A tyrosine on one of the target's strands marked the site, with other aromatic rings nearby, an arginine and a lysine in one loop, and a run of acidic residues in another. The target was a bacterial YkgJ family cysteine cluster protein, and the binder was a 64-residue minibinder that met it with two helices and the loop between them. All structures and binding outcomes described here were computed, and none was measured.

Target sequence: MAKAKIKDPWDQCKKCLPAKCCTYFALQVDEPESRKDYEAMLWQIAHKGVSFYIYRKGWYMMVETVCNFLRDDNKCAIYETRPYICREHSIENCEYTGDDYGWTEHFKSYKELLDWINENTNYRFKYKEPDYGRPNAKGRKLKAMVGCGS

Starting binder: MTAKERLIARLKAQIEDTKEKIRIWEEQFESGDFGGAIPNPREHRRLIRKLARLKRELREAEAA

Co-folded model of the target and the binder:
Amino acid sequence: MAKAKIKDPWDQCKKCLPAKCCTYFALQVDEPESRKDYEAMLWQIAHKGVSFYIYRKGWYMMVETVCNFLRDDNKCAIYETRPYICREHSIENCEYTGDDYGWTEHFKSYKELLDWINENTNYRFKYKEPDYGRPNAKGRKLKAMVGCGS
Amino acid sequence: MTAKERLIARLKAQIEDTKEKIRIWEEQFESGDFGGAIPNPREHRRLIRKLARLKRELREAEAA
């Protein structure tokens, strides 16, 4: 008689490539209360992989980045000693199952956050279409302009 | 309505909003429900300090 397959929480995780729970972290940030606070958030969300969301009146930053301990087989290289927040992660509430997160707002881009600020606060930020420069003769973009380094 | 009355009304609204945010944070901490994110104990302390400041400002406005 064939032995019944043991139910393994891993069965869900191996379908999720790369493991979504290991491709970001999120942290609560201070609620923005000044123009300078919003300017800092706009600077942060201008970076790839950075987003913000509001959950139960709290503000959170999400950073998409792959955990150093995520193995190619989607297992955690330090599973037995993994940090607290990883131990608390539940298969029932994981990102793969796709349930509604209950966010009241989710800002996935600079423009989305900028528009929200202009619509929902007394602060006003101008937006102009980004200038990514012209391709060179070989169809590549011009070299990066001088950044914050004078 | 006087400037004093507008100030008092604003402070009372801010106090109630701050109390609600503290209540929610404490519920989330007790239940562990920060939506998978790391909780921010500095935000909790900031809210508590804000509430104390708002209550002091309200007492001063009512006494003036």
């Amino acid at each position: 008689m064939a032995k019944a397959k043991i139910k393994d929480p891993w069965d869900q995780c191996k379908k999720c490539l790369p493991a979504k729970c290991c491709t970001y972290f999120a942290l609560q940030v201070d609620e923005p209360e000044s123009r300078k606070d919003y300017e800092a958030m706009l600077w942060q969300i201008a970076h790839k992989g950075v987003s913000f969301y509001i959950y139960r009146k709290g503000w959170y930053m999400m950073v998409e980045t792959v955990c150093n301990f995520l193995r190619d087989d989607n297992k955690c290289a330090i599973y037995e000693t993994r940090p607290y927040i990883c131990r608390e992660h539940s298969i029932e509430n994981c990102e793969y199952t796709g349930d509604d997160y209950g966010w009241t707002e989710h800002f996935k881009s600079y423009k989305e956050l900028l528009d929200w600020i202009n619509e929902n606060t007394n602060y006003r930020f101008k937006y102009k279409e980004p200038d990514y420069g012209r391709p060179n003769a070989k169809g590549r973009k011009l070299k990066a302009m001088v950044g914050c380094g004078s | 309505m006087t400037a004093k009355e507008r100030l008092i009304a604003r402070l009372k609204a801010q106090i109630e909003d701050t109390k609600e945010k503290i209540r929610i944070w404490e519920e989330q901490f007790e239940s562990g429900d920060f939506g998978g994110a790391i909780p921010n104990p500095r935000e909790h302390r900031r809210l508590i300090r804000k509430l104390a400041r708002l209550k002091r400002e309200l007492r001063e406005a009512e006494a003036a």

Each variant carried a single replacement and was compared with its parent, the best design up to that point.

With alanine in place of Arg46, in its second helix, the binder was predicted to fall far short of the parent. The arginine had formed a salt bridge with the target's Glu33, and without it no reliable complex emerged. A methyl group has neither the reach nor the charge to engage a carboxylate, which probably explained the loss.

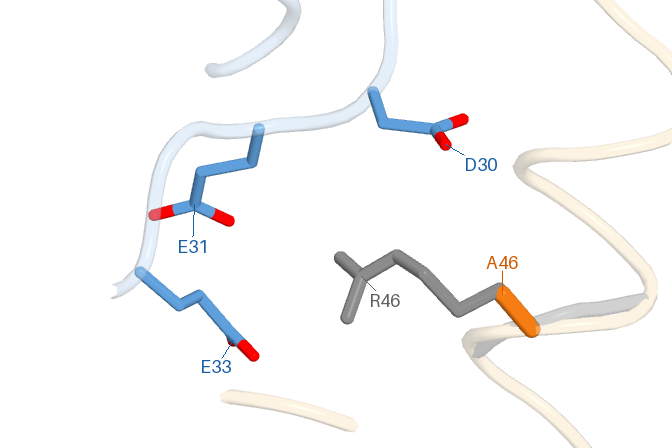
Alanine in place of Arg46, laid onto the parent's pose near target Asp30, Glu31 and Glu33, with the old side chain gray, the new one orange and target residues blue. Only one of the repeated predictions is pictured each time, with dashes for its possible hydrogen bonds; some don't hold up in repeat predictions, and the text doesn't count them.

Tryptophan in place of Phe34, in the binder's loop, looked like a downgrade in silico. The phenyl ring had rested against the target's Tyr60, whereas the variant could not be placed with confidence. The larger indole may have fitted that surface poorly.

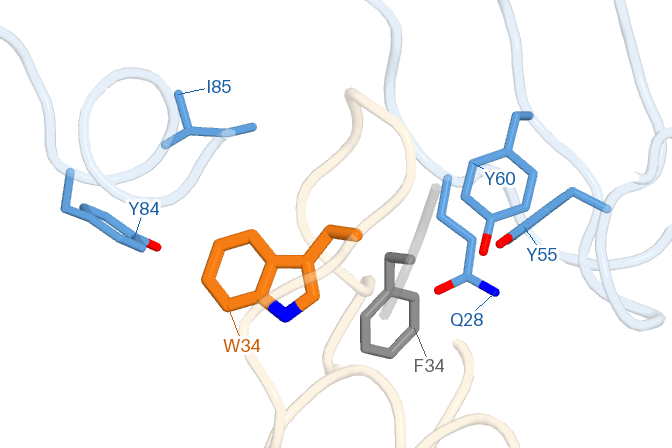
Tryptophan in place of Phe34, with target Gln28, Tyr55, Tyr60, Tyr84 and Ile85.

Introduced into the parent, alanine in place of Phe34 impaired predicted binding. It left no ring to lie against the target's Tyr60, and the pose became uncertain. Together with the tryptophan result, this suggested a need for a side chain of particular size and shape.

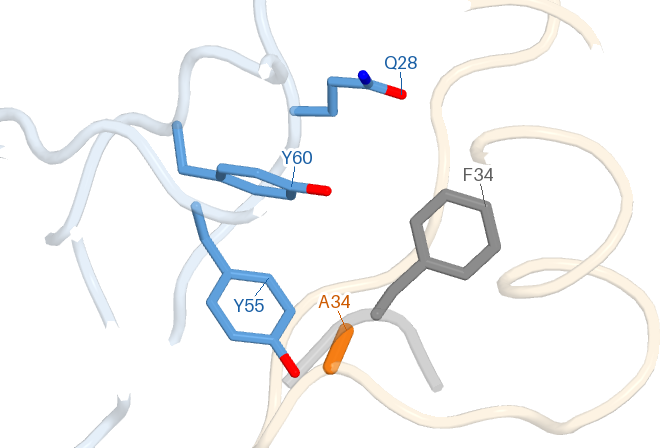
Alanine in place of Phe34, with target Gln28, Tyr55 and Tyr60.

Carrying alanine in place of Ile24, the binder formed a much weaker modelled interaction than the parent. From the first helix, the isoleucine had packed against the target's Arg56 and Lys57; the variant found no dependable pose. Both basic residues have long hydrocarbon stems, which alanine was presumably too small to cover.

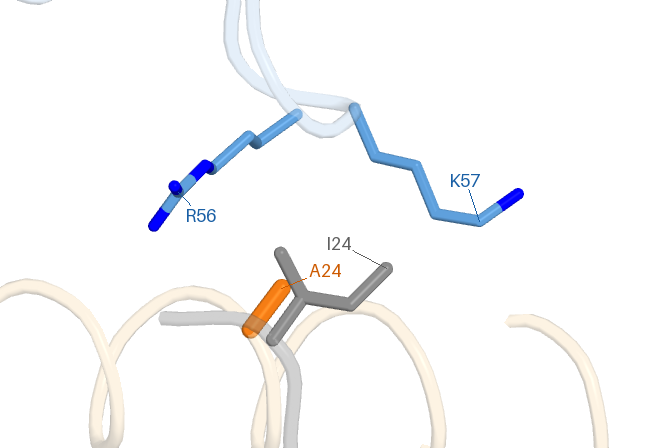
Alanine in place of Ile24, with target Arg56 and Lys57.

For tyrosine in place of Phe34, the computed verdict was a severely impaired binder. The ring that had met the target's Tyr60 gained only a hydroxyl, yet no convincing complex remained. The hydroxyl may have lacked room or a hydrogen-bonding partner.

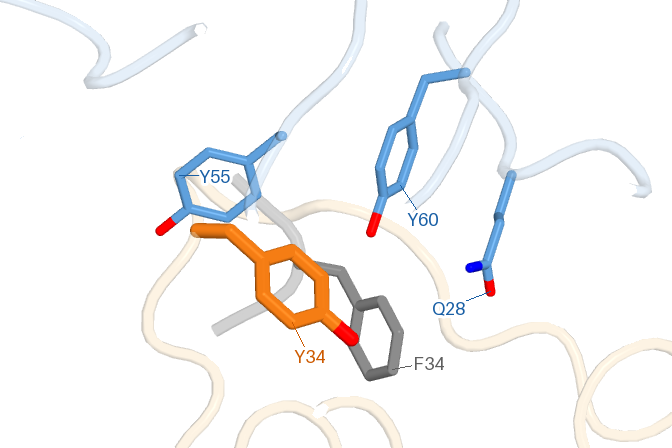
Tyrosine in place of Phe34, laid onto the parent's pose near target Gln28, Tyr55 and Tyr60.

With phenylalanine in place of Ala37, the binder underperformed the parent in the prediction. This loop alanine had nestled against the target's Ala26, Leu27 and Tyr60, and the variant had no well-defined pose. A space suited to a methyl group probably could not take a ring.

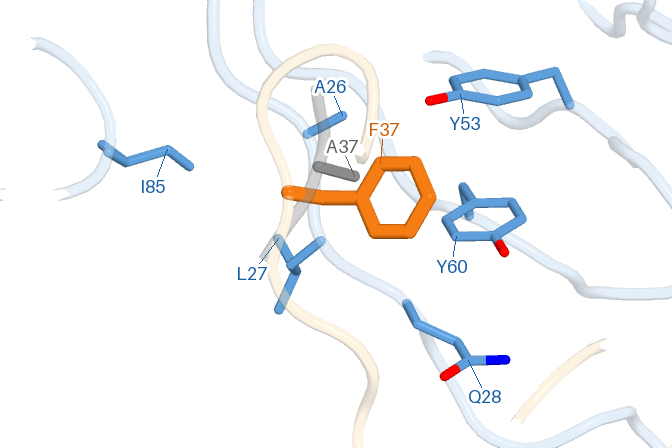
Phenylalanine in place of Ala37, with target Ala26, Leu27, Gln28, Tyr53, Tyr60 and Ile85.

Arginine in place of Asn40, also in the loop, looked computationally like an even exchange. The backbone hydrogen bond and packing with the target's Gln28 survived, while a hydrogen bond to its Asp30 became a salt bridge. The arginine also touched target Val29, and binder Lys50 packed against target Glu33. These additions brought no clear advantage, so the parent was retained.

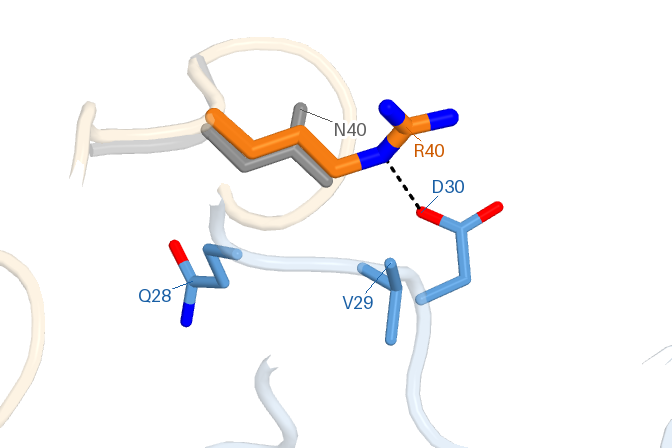
Arginine in place of Asn40, with target Gln28, Val29 and Asp30.

Tyrosine in place of Arg42, in the second helix, sharply reduced predicted binding. The arginine had only grazed the target's Asp30, so its contacts did not explain why the variant lacked a credible pose. Losing a positive charge near the acidic loop was one possible cause.

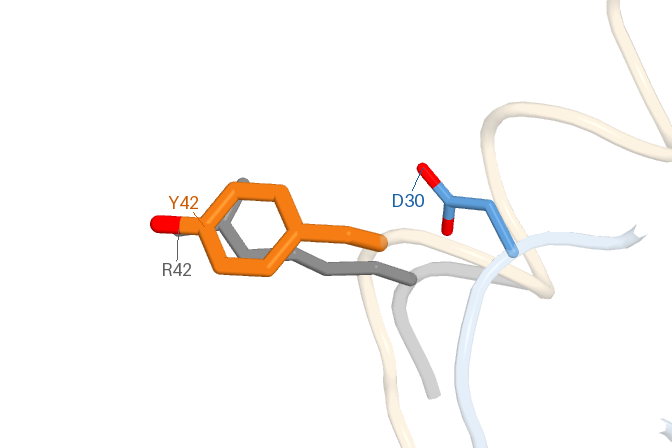
Tyrosine in place of Arg42, with target Asp30.

Bearing glutamate in place of Asn40, the binder was expected to interact more weakly than the parent. No trustworthy pose was found to preserve the asparagine's bonds to the target's Gln28 and Asp30. Asparagine and arginine could both donate a hydrogen bond to Asp30, whereas glutamate would be likely to repel it.

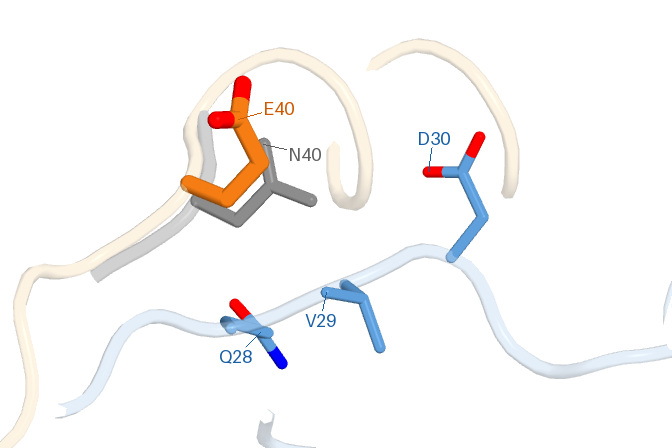
Glutamate in place of Asn40, with target Gln28, Val29 and Asp30.

For asparagine in place of Gly35, the computed verdict was a greatly improved binder. The loop glycine had scarcely reached the target's Tyr53 and Tyr55. Asparagine packed against both and formed hydrogen bonds with Tyr53, Trp103 and the backbone of Tyr101 on the target. A compact amide, able to donate and accept, appeared well suited to the polar edges of these aromatic residues. This variant became the parent.

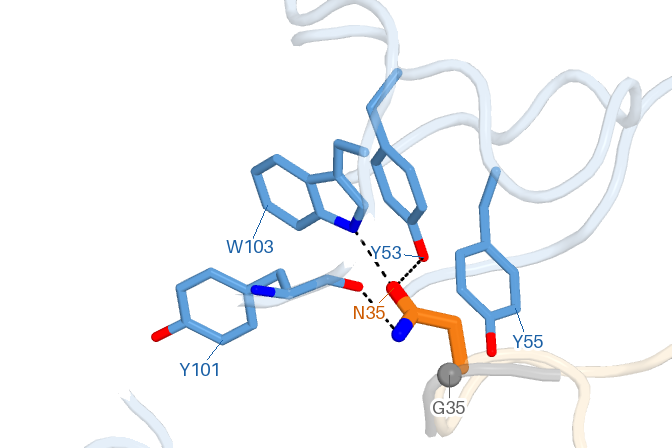
Asparagine in place of Gly35, with target Tyr53, Tyr55, Tyr101 and Trp103.

With asparagine in place of Arg46, the binder was predicted to perform far worse than the new parent. The arginine had by then formed salt bridges with both Glu31 and Glu33 of the target, and the variant could not be docked reliably. Polarity without length or charge was apparently insufficient.

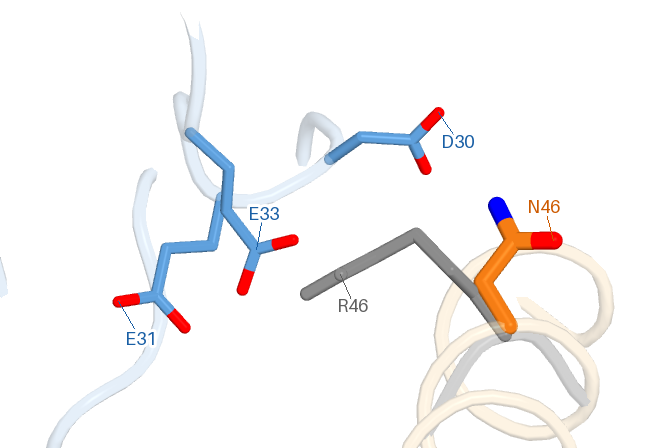
Asparagine in place of Arg46, laid onto the parent's pose near target Asp30, Glu31 and Glu33.

Valine in place of Phe34 looked like a major step down in silico. In this parent the ring lay against the target's Gln28 as well as Tyr60, while the valine variant had no settled pose. A short, branched side chain, although hydrophobic, probably could not reproduce that broad contact.

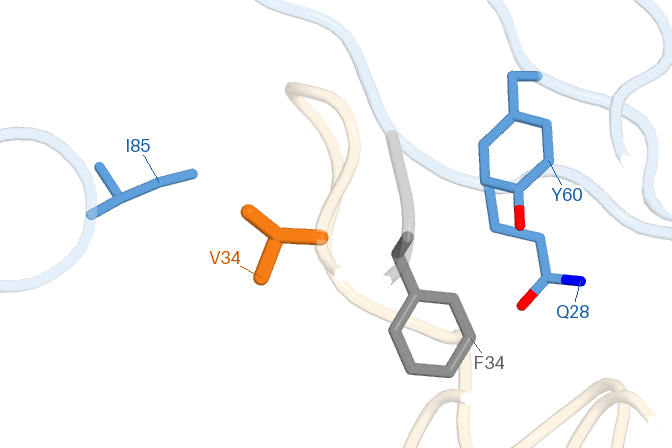
Valine in place of Phe34, with target Gln28, Tyr60 and Ile85.

Placed in the first helix, lysine in place of the binder's Gln28 greatly weakened modelled binding. The neutral glutamine had packed against the target's Arg56, and its replacement left the arrangement of the complex in doubt. Repulsion between lysine and arginine was a plausible reason.

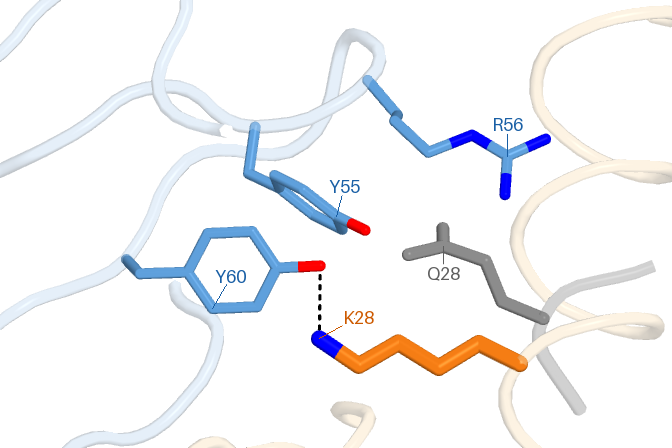
Lysine in place of binder Gln28, with target Tyr55, Arg56 and Tyr60.

Carrying glutamine in place of Glu43, the binder formed a stronger predicted interaction than the parent. The glutamate, in the second helix, had held a negative charge close to the target's Asp30 and Glu31. Glutamine kept the packing on Asp30 and the hydrogen bond to the Glu31 backbone, and also packed against Glu31. Binder Arg46 gave up its salt bridge to Glu31 but bonded to that residue's backbone and gained packing and a salt bridge with Asp30. Relief of repulsion, with little change of shape, probably underlay the gain. This variant became the parent, with Asn35 retained.

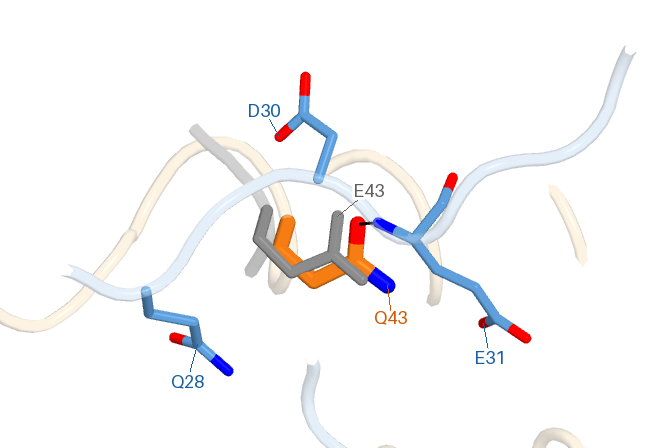
Glutamine in place of Glu43, with target Gln28, Asp30 and Glu31.

For glycine in place of Ala37, the computed verdict was a much poorer binder. Packing against the target's Ala26, Leu27 and Tyr60 gave way to glancing contact with Tyr53 and Tyr60, and the binder shifted. Its Asp33 lost hold of target Tyr55, and its Phe34 left target Gln28 and touched Tyr84. New contacts from binder Gly36 and Gln43 did not compensate. Since phenylalanine had also fared badly, a methyl group seemed the appropriate size for seating the loop.

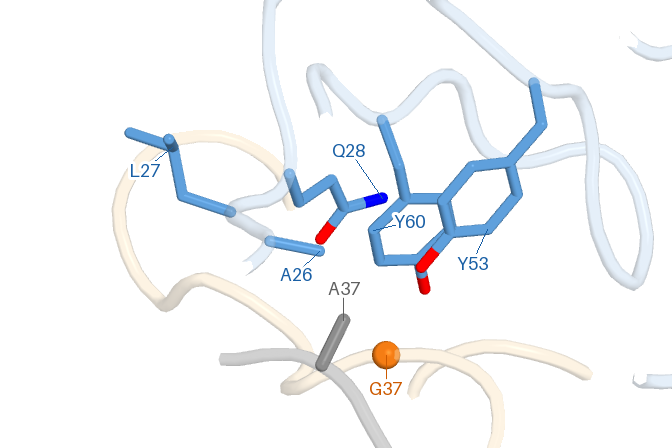
Glycine in place of Ala37, with target Ala26, Leu27, Gln28, Tyr53 and Tyr60.

With glutamate in place of the loop's Asp33, the binder was predicted to trail the parent. Aspartate had packed against and hydrogen-bonded to the target's Tyr55, and formed a salt bridge with its Arg56. Glutamate merely brushed Tyr55, and binder Gln28 also lost its packing on Arg56. As the charge was unchanged, the extra methylene probably put the carboxylate out of position.

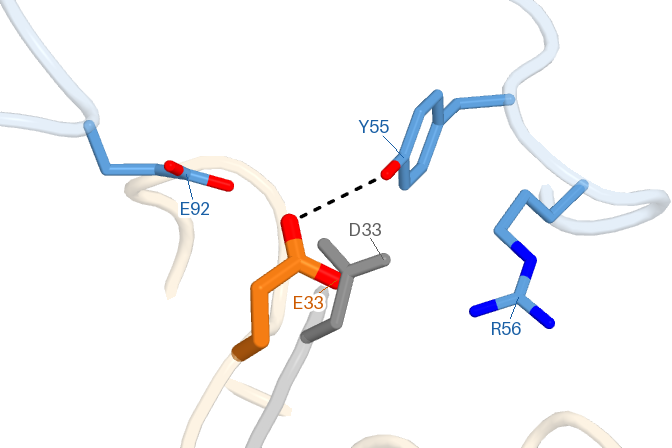
Glutamate in place of binder Asp33, with target Tyr55, Arg56 and Glu92.

Arginine in place of Asn35 looked like a steep downgrade in the calculation. It packed against and hydrogen-bonded to the target's Tyr55, but gave up the bonds to Tyr53 and Trp103. Binder Phe34 also lost its packing on target Gln28, as did binder Gln43 on target Glu31. Arginine seemed too long for partners that glycine had no side chain to reach.

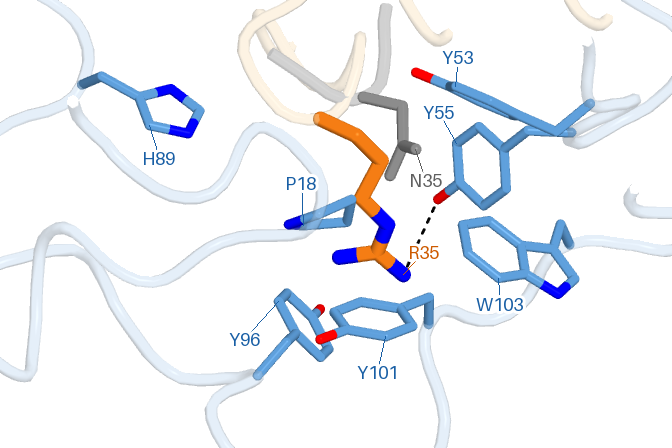
Arginine in place of Asn35, with target residues including Tyr53, Tyr55, Tyr101 and Trp103.

Substituted into the parent, histidine in place of Phe34 greatly impaired predicted binding. The phenyl ring's packing on the target's Gln28 and Tyr60 gave way to an unresolved pose. A smaller, more polar ring appeared to be an inadequate substitute.

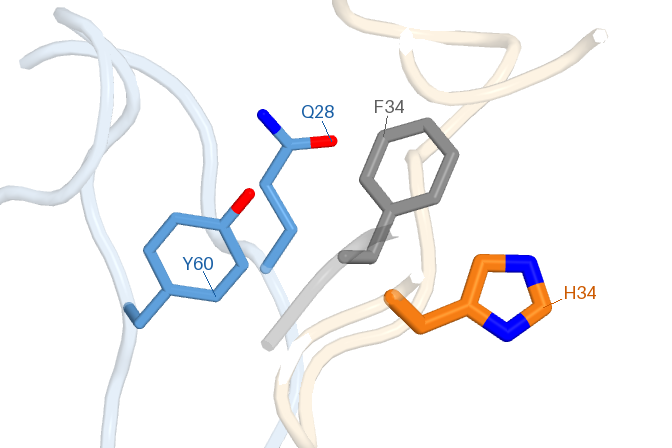
Histidine in place of Phe34, laid onto the parent's pose near target Gln28 and Tyr60.

Bearing tryptophan in place of Arg46, the binder was expected to interact far more weakly than the parent. The arginine had formed salt bridges with the target's Asp30 and Glu33 and bonded to the Glu31 backbone; the variant gave no secure pose. Like alanine and asparagine, tryptophan lacked the positive charge that this acidic loop seemed to require.

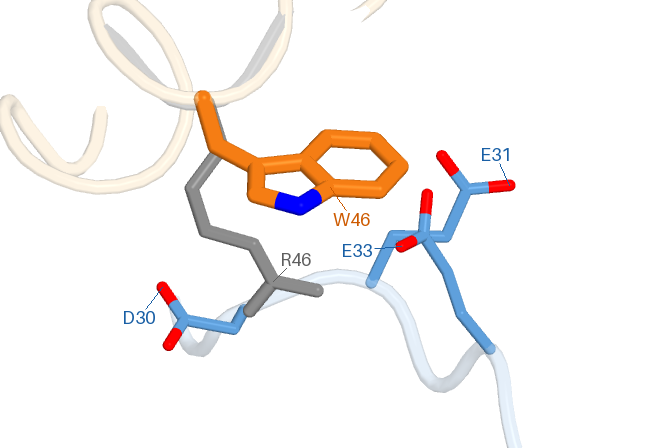
Tryptophan in place of Arg46, laid onto the parent's pose near target Asp30, Glu31 and Glu33.

The best design overall combined asparagine in place of Gly35 with glutamine in place of Glu43. It was predicted to bind far better than the starting design, through a confidently modelled interface.

Final binder: MTAKERLIARLKAQIEDTKEKIRIWEEQFESGDFNGAIPNPRQHRRLIRKLARLKRELREAEAA

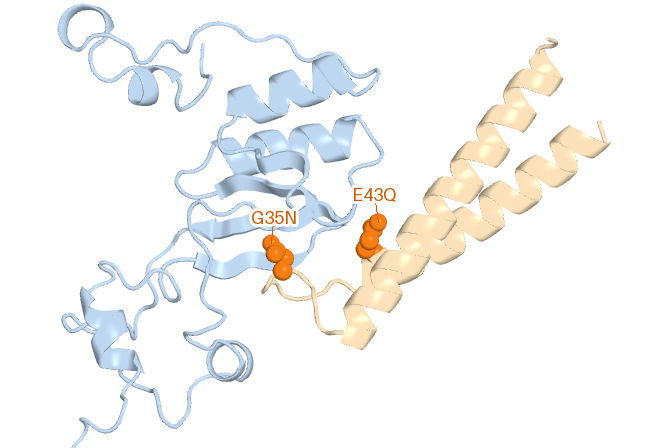
The final complex, with the target pale blue, the binder pale orange and the side chains that differ from the start as orange spheres.

Along the target's strands, the predictions favored a closely fitted binder loop: a short carboxylate at 33, an unsubstituted phenyl ring at 34, a compact amide at 35 and a methyl group at 37. Binder Ile38 also paired its backbone with target Ala26 and Gln28, though it was never varied. Against the target's Arg56 and Lys57, they favored a substantial hydrophobic side chain at binder position 24 and glutamine over lysine at 28, with the untested Asp17 and Glu27 supplying salt bridges.

Facing the target's Asp30, Glu31 and Glu33, the predictions favored arginine at binder positions 42 and 46, a neutral amide at 43, and either asparagine or arginine at 40. They argued against placing like charges together, stripping positive charge from beside the acidic loop, and enlarging or trimming the side chains that already fitted the strands.